# Fitting a minibinder to methylmalonyl-CoA epimerase

A surface that mixes charged, polar and greasy groups poses a chemical problem: a binder has to cover the nonpolar parts without stranding a charge or a hydrogen-bonding group away from water. This site, on methylmalonyl-CoA epimerase from unclassified Candidatus Aminicenantes, presented such a mixture, mostly across helices and loops. All structures here were computed, and each effect on binding reflects a model's judgment of the interface rather than a measurement.

Target sequence (possibly one domain of the protein): MSRIKGLDHIAVAVRDLEEALKIWQEKLGLILEKVEEVESEGIKVAHLRTPEGFTIELMTPLVSGSSLEKFLAQKGEGLHHLCFEVEDIDQWEEDLTSRGISFLPGYPKAGSRQTIIAFVHPRSMTGVLVEFAQPKGSK

Starting 91-residue minibinder: DDDVNVAGLSREEFRTWAENMLKSAEQLAAQGNYNAVHNLFRLALWPYLMLDEEAEDADMSDDDREFKEEKMEELMRGIARLLEEGERAQQ

Predicted starting complex, target first:
Amino acid sequence: MSRIKGLDHIAVAVRDLEEALKIWQEKLGLILEKVEEVESEGIKVAHLRTPEGFTIELMTPLVSGSSLEKFLAQKGEGLHHLCFEVEDIDQWEEDLTSRGISFLPGYPKAGSRQTIIAFVHPRSMTGVLVEFAQPKGSK
Amino acid sequence: DDDVNVAGLSREEFRTWAENMLKSAEQLAAQGNYNAVHNLFRLALWPYLMLDEEAEDADMSDDDREFKEEKMEELMRGIARLLEEGERAQQ
């Protein structure tokens, strides 16, 4: 039963959340559903929804020296990661490991929006940072 | 303030850095300050993700790169265990 169920969100790193919302919400017309601070990740996230209900996350750093701040300094604003939903992240870890793909050290762990998450190193994903998320209460 | 300079640290300095980070995480976990433990995990994550690029840019030996990678993996796993244990204790 361990498979990708769908694309959960696309995350975009931004330097100034209010300025980014002028573009993504006001000019593109996406629906701002929620802004939350995610202490476990050290970020502030605006959740934008497309008409079909797909989520775009605009992420900005809350803490100095964070990995997101370093990303912005070295890579600039832009696409940060893709996230796929999985039903059972522990089983998914076993399946991926058997196929030669490992979660980053220390994952799975708790994520935003009541999820359990894991990342895979970009070198295993053709240079793309990929996240997997299991909604809590799934299974 | 806790930003590690992977290319600028010797092996011994890097080992000491990783040990001090884990020790700090253990102390914070013992105080119940799991938000700060999460912050320490995030501080290790970026250097880990950038290690290959930084090693190439600094002309770091394969042996040094592998040593530093191993220490970061041990650190991240150690901090994650503290977070997992803290989560379980709150049940």
């Amino acid at each position: 039963m361990s498979r990708i169920k769908g694309l959960d969100h696309i995350a975009v790193a931004v330097r100034d959340l209010e300025e980014a919302l002028k573009i993504w919400q006001e000019k593109l017309g996406l629906i701002l559903e929620k802004v939350e601070e995610v202490e476990s990740e050290g970020i502030k996230v605006a959740h934008l929804r497309t008409p079909e209900g797909f989520t775009i996350e605009l992420m900005t750093p809350l803490v100095s020296g964070s990995s997101l701040e370093k990303f912005l300094a070295q890579k600039g604003e832009g696409l940060h990661h893709l996230c796929f939903e999985v039903e059972d992240i522990d089983q998914w870890e076993e399946d991926l490991t058997s196929r030669g793909i490992s979660f980053l050290p220390g994952y799975p762990k708790a994520g935003s929006r009541q999820t359990i998450i894991a990342f895979v190193h970009p070198r295993s994903m053709t240079g793309v940072l990929v996240e997997f998320a299991q909604p809590k209460g799934s299974k | 303030d806790d930003d590690v300079n992977v290319a600028g640290l010797s092996r011994e300095e890097f080992r000491t850095w990783a040990e001090n980070m884990l020790k700090s995480a253990e102390q914070l976990a013992a105080q119940g300050n799991y938000n700060a433990v999460h912050n320490l995990f995030r501080l290790a994550l970026w250097p880990y993700l950038m290690l290959d690029e930084e090693a190439e840019d600094a002309d770091m030996s394969d042996d040094d790169r592998e040593f530093k990678e191993e220490k970061m993996e041990e650190l991240m796993r150690g901090i994650a265990r503290l977070l997992e244990e803290g989560e379980r204790a709150q049940q």

The starting design could not be placed reliably on the target. Each round made substitutions in the working design, the best binder predicted so far, and was compared with it.

## Round 1: D3T

D3T removed a negative charge from the binder's N-terminal loop, where Asp3 had no assignable contacts. The effect was computed to be neutral, and the variant still lacked a reliable placement. The starting design was kept.

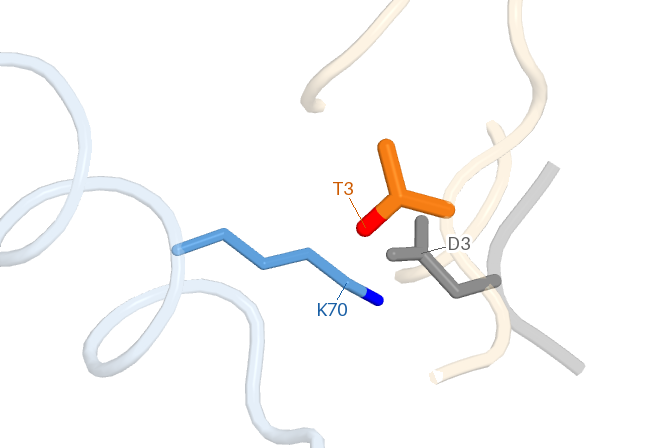
D3T near target Lys70, with the old side chain gray, the new one orange and target residues blue. Only one of the repeated predictions is pictured each time, with dashes for its possible hydrogen bonds; the text follows the consensus of the predictions, so the two can differ.

## Round 2: R42E/L49Q/A80V

R42E/L49Q/A80V reversed a charge and replaced a leucine with an amide in helix 2, and added bulk in helix 3. None of the old residues had a known partner. The variant was a poorer predicted binder and was dropped. With neither design reliably docked, contacts offered no explanation.

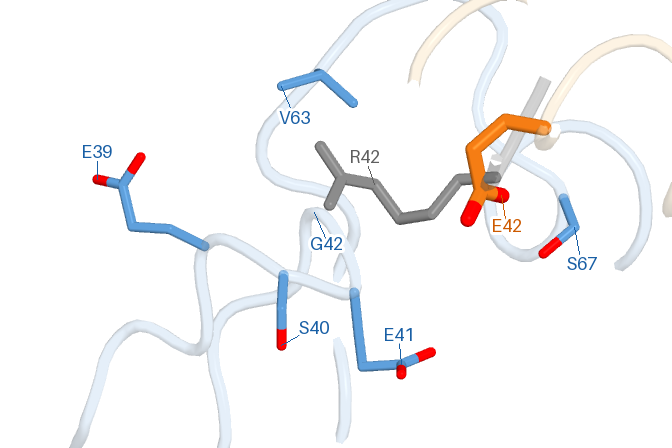
R42E with target Glu39, Ser40, Glu41 and Ser67.

## Round 3: N35Y/H38N/A80V

N35Y/H38N/A80V paired the same valine with two helix 2 substitutions, again at positions without defined contacts. The set was computed to be unfavorable and was discarded. Its placement stayed uncertain, and no single substitution could be blamed.

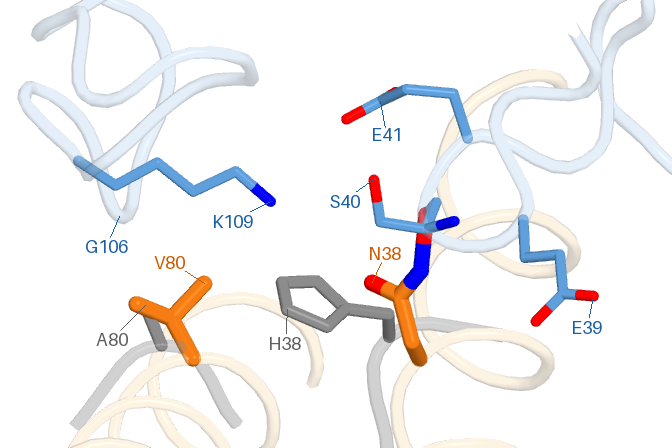
H38N and A80V with target Ser40, Glu41, Gly106 and Lys109.

## Round 4: N35D

N35D turned a helix 2 amide with no established partner into a carboxylate of similar size. Predicted binding was about the same. Asp35 lay against target Ser40 in the model, but that brought no clear advantage and Asn35 stayed.

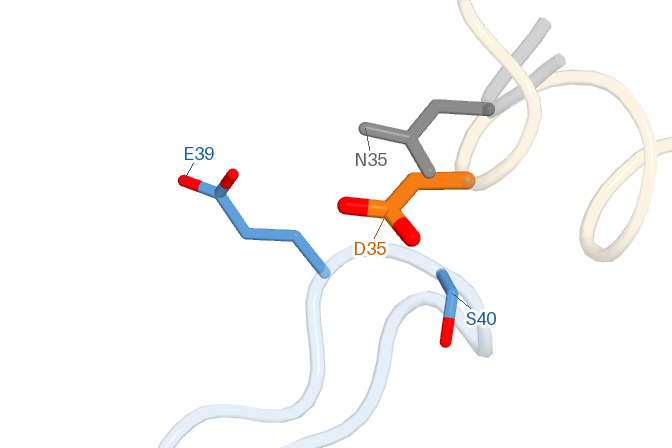
N35D beside target Glu39 and Ser40.

## Round 5: Y48E/E69D/E87R

Y48E/E69D/E87R replaced a helix 2 ring with an acid, and shortened one helix 3 acid while reversing the charge of another. The old residues' contacts were undefined. This was a poorer predicted binder and was not kept. No dependable pose emerged to show why.

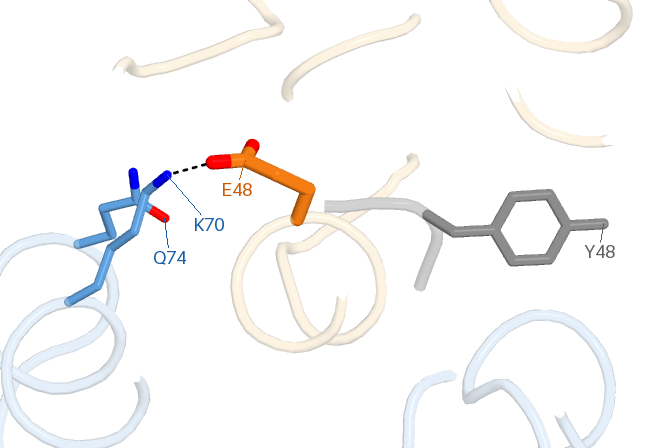
Y48E near target Lys70 and Gln74, with the old binder laid onto the new pose.

## Round 6: N39L/L43N/W46F

N39L/L43N/W46F swapped polar and nonpolar character at two helix 2 positions and shrank the ring at a third, none of which had assignable contacts. The combination was computed to be favorable and became the working design.

The binder now had a defined pose. Leu39 made a backbone-to-backbone hydrogen bond with target Ser40, and Asn43 bonded to the backbone of target Ser67. Phe46 rested against target Ser67, Lys70, Phe71 and Gln74. A compact ring plausibly suited the aromatic and aliphatic surfaces there, while an amide could satisfy exposed backbone as leucine's side chain could not. The credit belonged to the three together.

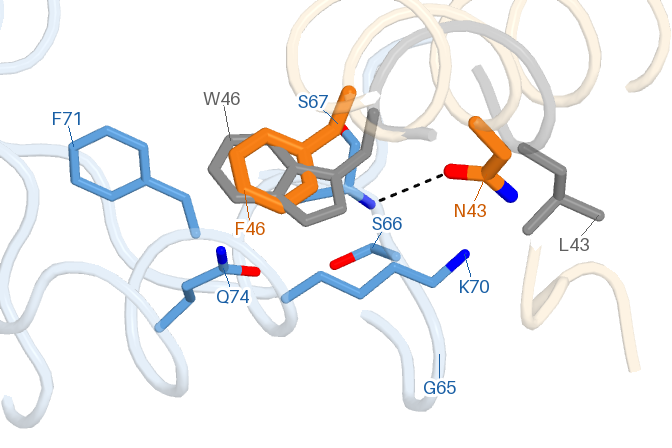
W46F and L43N with target Ser67, Lys70, Phe71 and Gln74.

## Round 7: V4E/L49T/E53D

V4E/L49T/E53D altered loop residue Val4, which had no consistent partner, and two helix 2 residues. Leu49 had covered target Leu104, His121 and Leu129, and Glu53 had formed a salt bridge with target Lys75. The result was a poorer predicted binder, which was set aside.

Thr49 met target Pro122 instead, and Asp53 only grazed target Lys75. Glu4 reached target Lys70, but binder Asp3 lost its salt bridge to that lysine. Binder Tyr48 gained contact with target His121. The shorter side chains at 49 and 53 may have given up more than the new contacts returned.

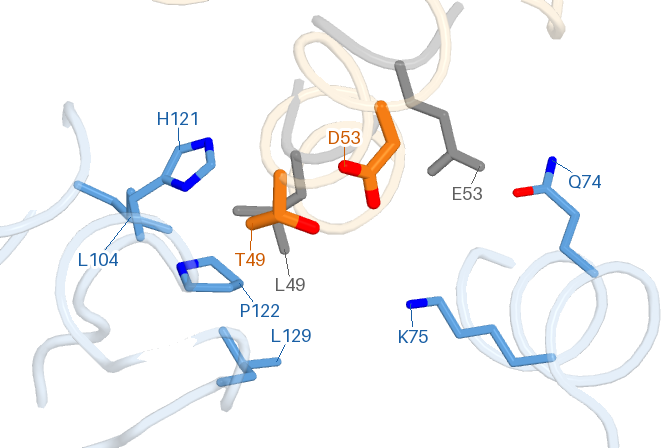
L49T and E53D with target Lys75, Leu104, His121, Pro122 and Leu129.

## Round 8: D3V/E53S/E73L

D3V/E53S/E73L removed three binder acids. Asp3 and Glu53 had paired with target Lys70 and Lys75, while Glu73 in helix 3 had leaned on target Pro105. The set was computed to be strongly unfavorable and was rejected. The pose became unreliable, perhaps because both links to the lysine-bearing target helix went at once.

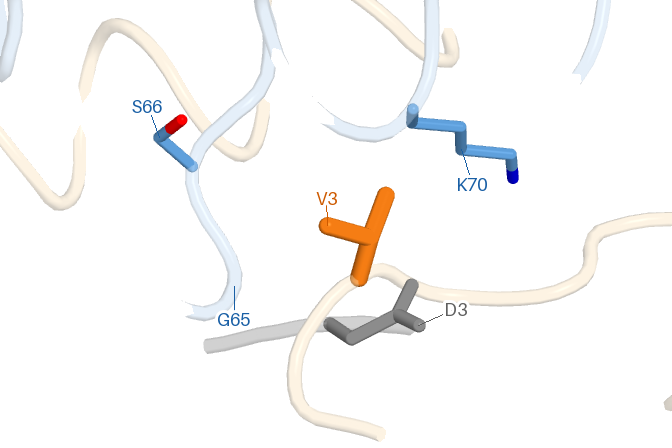
D3V with target Gly65, Ser66 and Lys70.

## Round 9: N35Y/F41D/F46E

N35Y/F41D/F46E enlarged Asn35, which had touched target Ser40, and made two helix 2 rings acidic. Phe41 had lain on target Gly106, Tyr107 and Lys109, and Phe46 on target Ser67, Lys70, Phe71 and Gln74. The variant was a much poorer predicted binder and was abandoned. It had no dependable pose. Despite the nearby lysines, carboxylates probably could not replace broad nonpolar surfaces that shed water easily.

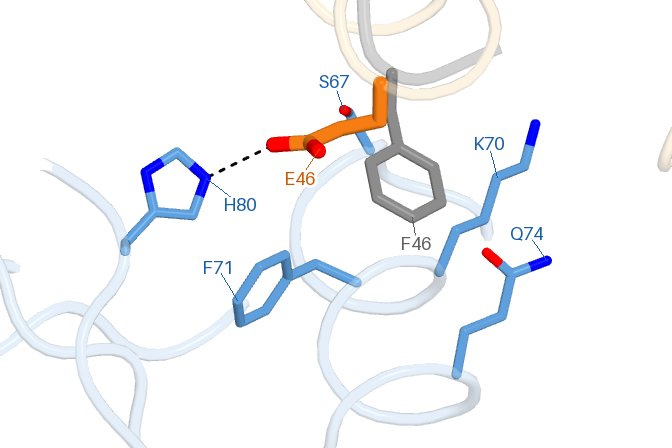
F46E with target Ser67, Lys70, Phe71 and Gln74.

## Round 10: R42G/D52E

R42G/D52E removed one helix 2 side chain and lengthened another. Arg42 had lain against target Glu41 and made a backbone hydrogen bond to target Ser67, while Asp52 had paired with target Arg123. The pair was computed to be favorable and was carried forward.

Gly42 only brushed target Ser67, and Glu52 kept the salt bridge. Binder Asn35 gained a hydrogen bond to target Glu39, and binder Leu39 settled against target Glu41. Removing the arginine may have made room for these neighbors, or the longer acid may have reached its partner more comfortably.

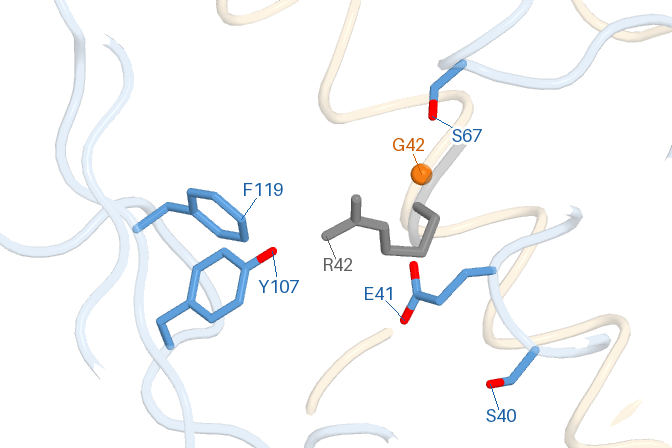
R42G with target Ser40, Glu41, Ser67, Tyr107 and Phe119.

## Round 11: F41Y/E52K/R77E

F41Y/E52K/R77E added a hydroxyl to the ring on target Gly106, Tyr107 and Lys109 and reversed two charges. Glu52 had paired with target Arg123, and Arg77 in helix 3 had touched target Pro105. This was a far poorer predicted binder and was dropped. The model could no longer place it reliably. Repulsion between Lys52 and target Arg123 was a plausible cause, though the other substitutions could have contributed.

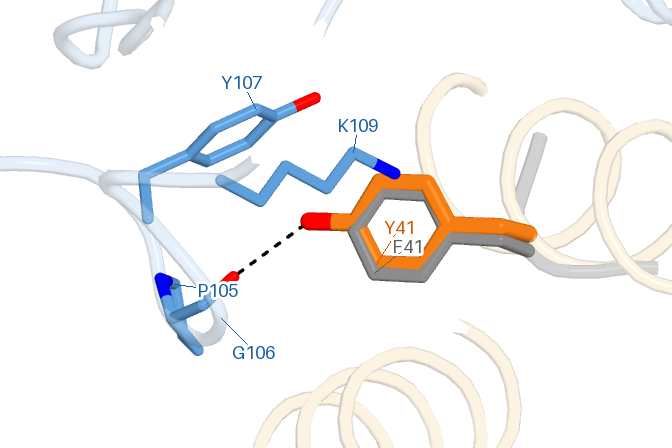
F41Y with target Pro105, Gly106, Tyr107 and Lys109.

## Round 12: L45F/E73D

L45F/E73D enlarged Leu45 in helix 2, which had skimmed target Leu104 and Tyr107, and shortened Glu73 beside target Pro105. The computed effect was neutral, so the working design stood.

Phe45 spread across target Leu104, Tyr107, Phe119 and Leu129, and Asp73 still met target Pro105. Binder Gly42 gained a backbone hydrogen bond to target Ser67, but binder Phe41 lost touch with target Gly106. The added packing may have been offset by that shift.

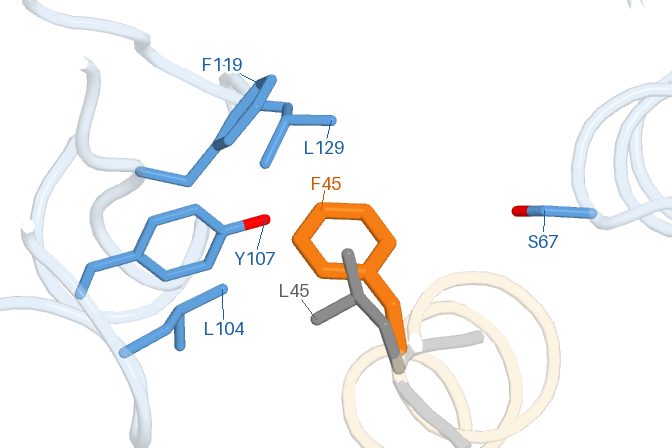
L45F with target Leu104, Tyr107, Phe119 and Leu129.

## Round 13: N35K/E87M

N35K/E87M changed Asn35, which had hydrogen-bonded to target Glu39 and touched Ser40, and Glu87 in helix 3, which had contacted target Ala110 and paired with Lys136. The variant was computed to be strongly unfavorable and was not adopted.

Lys35 formed a salt bridge with target Glu39 and still touched Ser40. Met87 kept target Ala110 but could not pair with Lys136. The new ion pair apparently did not make up for the lost one, although contacts alone hardly explained so large a drop.

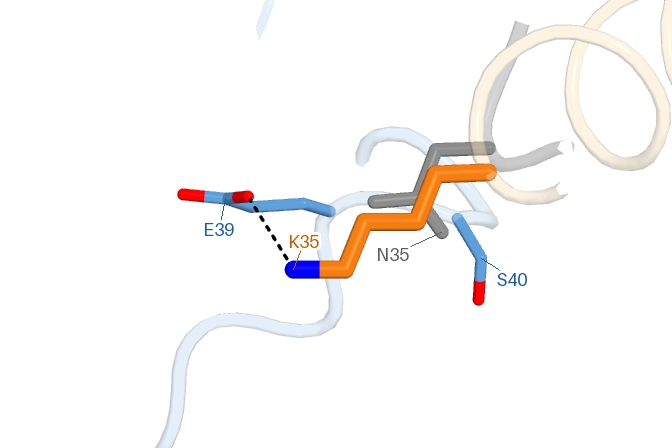
N35K beside target Glu39 and Ser40.

## Round 14: F41M/N43T/E53Y

F41M/N43T/E53Y replaced the ring on target Gly106, Tyr107 and Lys109, an asparagine then lightly touching target Gly65, Ser66, Ser67 and Lys70, and the acid paired with target Lys75. A much poorer predicted binder resulted, and it was discarded. Its placement was uncertain. Flexible methionine may have been a weak substitute for a flat ring, and tyrosine offered the lysine no countercharge.

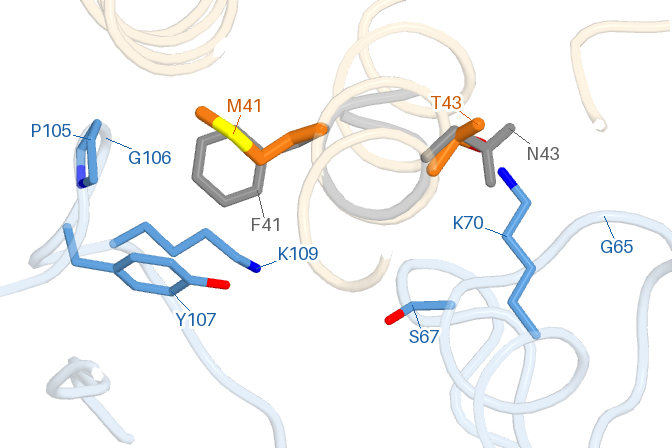
F41M and N43T with target Ser67, Lys70, Gly106, Tyr107 and Lys109.

## Round 15: F41R/E53Q

F41R/E53Q put a positive charge at the position facing target Gly106, Tyr107 and Lys109, and neutralized the partner of target Lys75. The pair was computed to be highly unfavorable and was rejected. No trustworthy pose remained. Arginine may have been repelled by target Lys109, while glutamine had glutamate's reach without its charge.

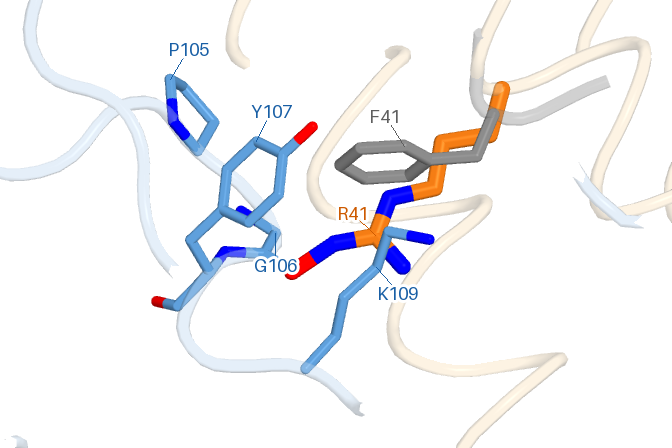
F41R with target Pro105, Gly106, Tyr107 and Lys109.

## Round 16: F41H/E87L

F41H/E87L placed a smaller, polar ring where Phe41 had met target Gly106, Tyr107 and Lys109, and removed the acid that had contacted target Ala110 and Lys136. The variant was a poorer predicted binder and was not kept.

His41 retained the ring's partners and hydrogen-bonded to the backbone of target Pro105. Binder Gly42 and Asn43 gained backbone hydrogen bonds to target Ser67, and Asn43 pressed against target Ser66. Leu87, however, had no lasting contact. As in round 13, losing the salt bridge to target Lys136 was a likely cost, though histidine may have shared the blame.

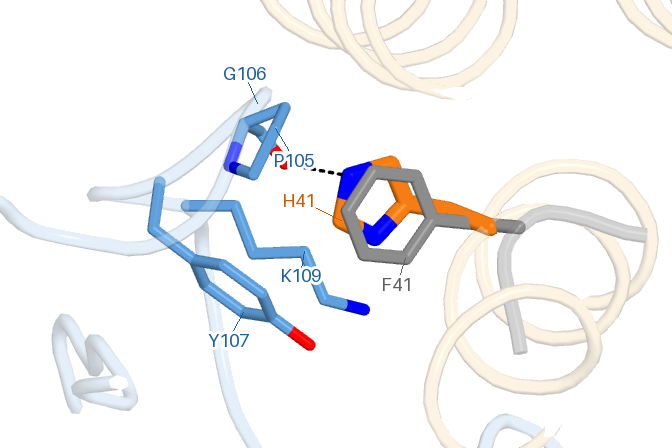
F41H with target Pro105, Gly106, Tyr107 and Lys109.

## Round 17: R77K/A80Y

R77K/A80Y changed two helix 3 residues: Arg77 had rested on target Pro105 and Ala80 on target Gly106. The computed effect was strongly unfavorable, and both were dropped. The binder lost its defined pose. Alanine allows close approach to a glycine-containing loop, so the bulky tyrosine seemed a likelier cause than the conservative lysine.

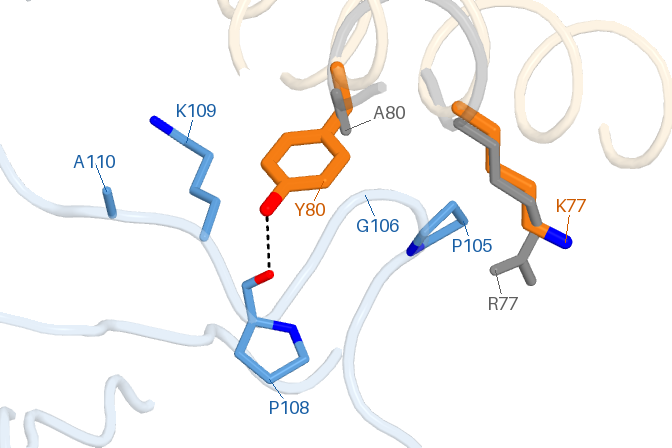
A80Y and R77K with target Pro105, Gly106, Pro108, Lys109 and Ala110.

## Round 18: H38N

H38N replaced a helix 2 imidazole that had simply rested against target Ser40. The variant was a better predicted binder and became the working design.

Asn38 kept that contact and added hydrogen bonds to the backbone of target Ser40 and to target Glu41 and Lys109. A small amide that both donates and accepts probably suited this cluster of polar groups. The same substitution had been in the unfavorable round 3 set, but with other partners and in a binder without a settled pose.

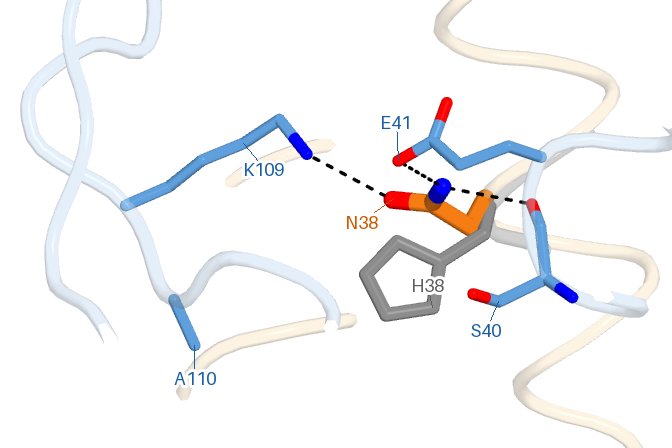
H38N with target Ser40, Glu41, Lys109 and Ala110.

## Round 19: P47D/L49V

P47D/L49V replaced a helix 2 proline that had no regular partner and shortened Leu49, which had lain on target Leu104 and His121. Predicted binding was essentially unchanged, and neither substitution was retained.

Asp47 formed a salt bridge with target Lys70, while Val49 moved to target Pro122, as threonine had. Binder Asn43 bonded to the backbone of target Gly65, and binder Leu45 and Leu83 met target Leu104 and Lys109, respectively. These gains may have balanced the loss of leucine's reach.

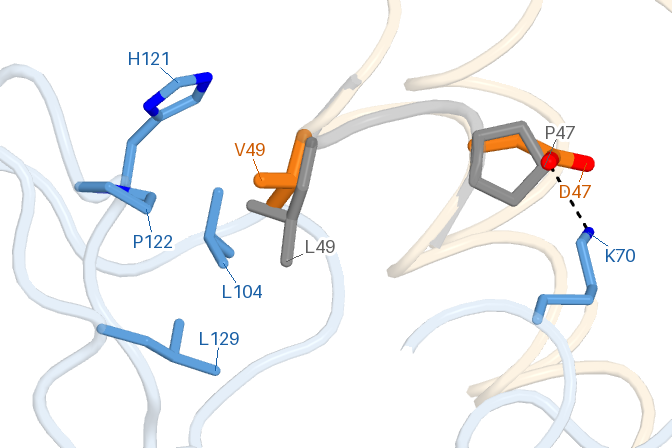
L49V and P47D with target Lys70, Leu104, His121, Pro122 and Leu129.

## The final design

The best design came from round 18 and carried H38N/N39L/R42G/L43N/W46F/D52E. It was a far better predicted binder than the start, with a confidently modelled interface.

Final sequence: DDDVNVAGLSREEFRTWAENMLKSAEQLAAQGNYNAVNLLFGNALFPYLMLEEEAEDADMSDDDREFKEEKMEELMRGIARLLEEGERAQQ

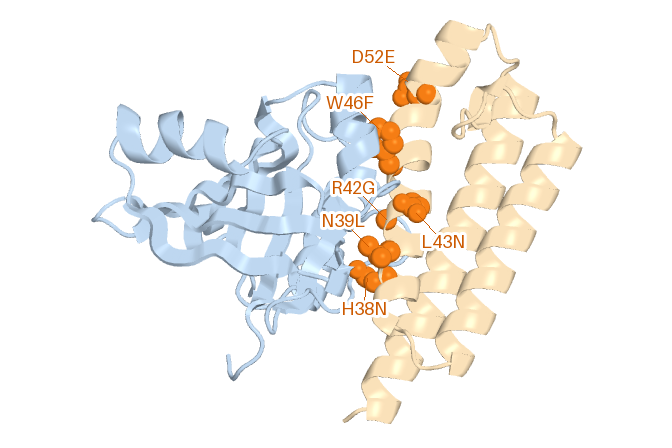
The final complex, with the target pale blue, the binder pale orange and side chains that differ from the start as orange spheres.

## What this target wants

The predictions favored an interface carried mainly by binder helix 2, though only Asn38 was shown to help on its own. Phenylalanine suited position 41, on target Gly106, Tyr107 and Lys109, and position 46, on target Lys70, Phe71 and Gln74. Leu39 covered target Ser40 and Glu41, while Tyr48 and Leu49 covered target Leu104. Small amides suited the polar patches: Asn35 at target Glu39, Asn38 at target Ser40, Glu41 and Lys109, and Asn43 at the backbone of target Ser67. Position 42 needed no side chain.

Acids were favored opposite the target's positive charges, with binder Glu52 and Glu69 at Arg123, Glu53 at Lys75 and Glu87 at Lys136. In helix 3, Glu73, Met76 and Arg77 lay over target Pro105, and little Ala80 sat against target Gly106.

The predictions argued against replacing Phe41, putting charge at 46, reversing the charge at 52, shortening or neutralizing Glu53, removing the acid at 87 and adding bulk at 80, all on evidence from grouped substitutions. Extra contacts, such as those of Phe45 or Asp47, brought no predicted gain in variants that gave up others.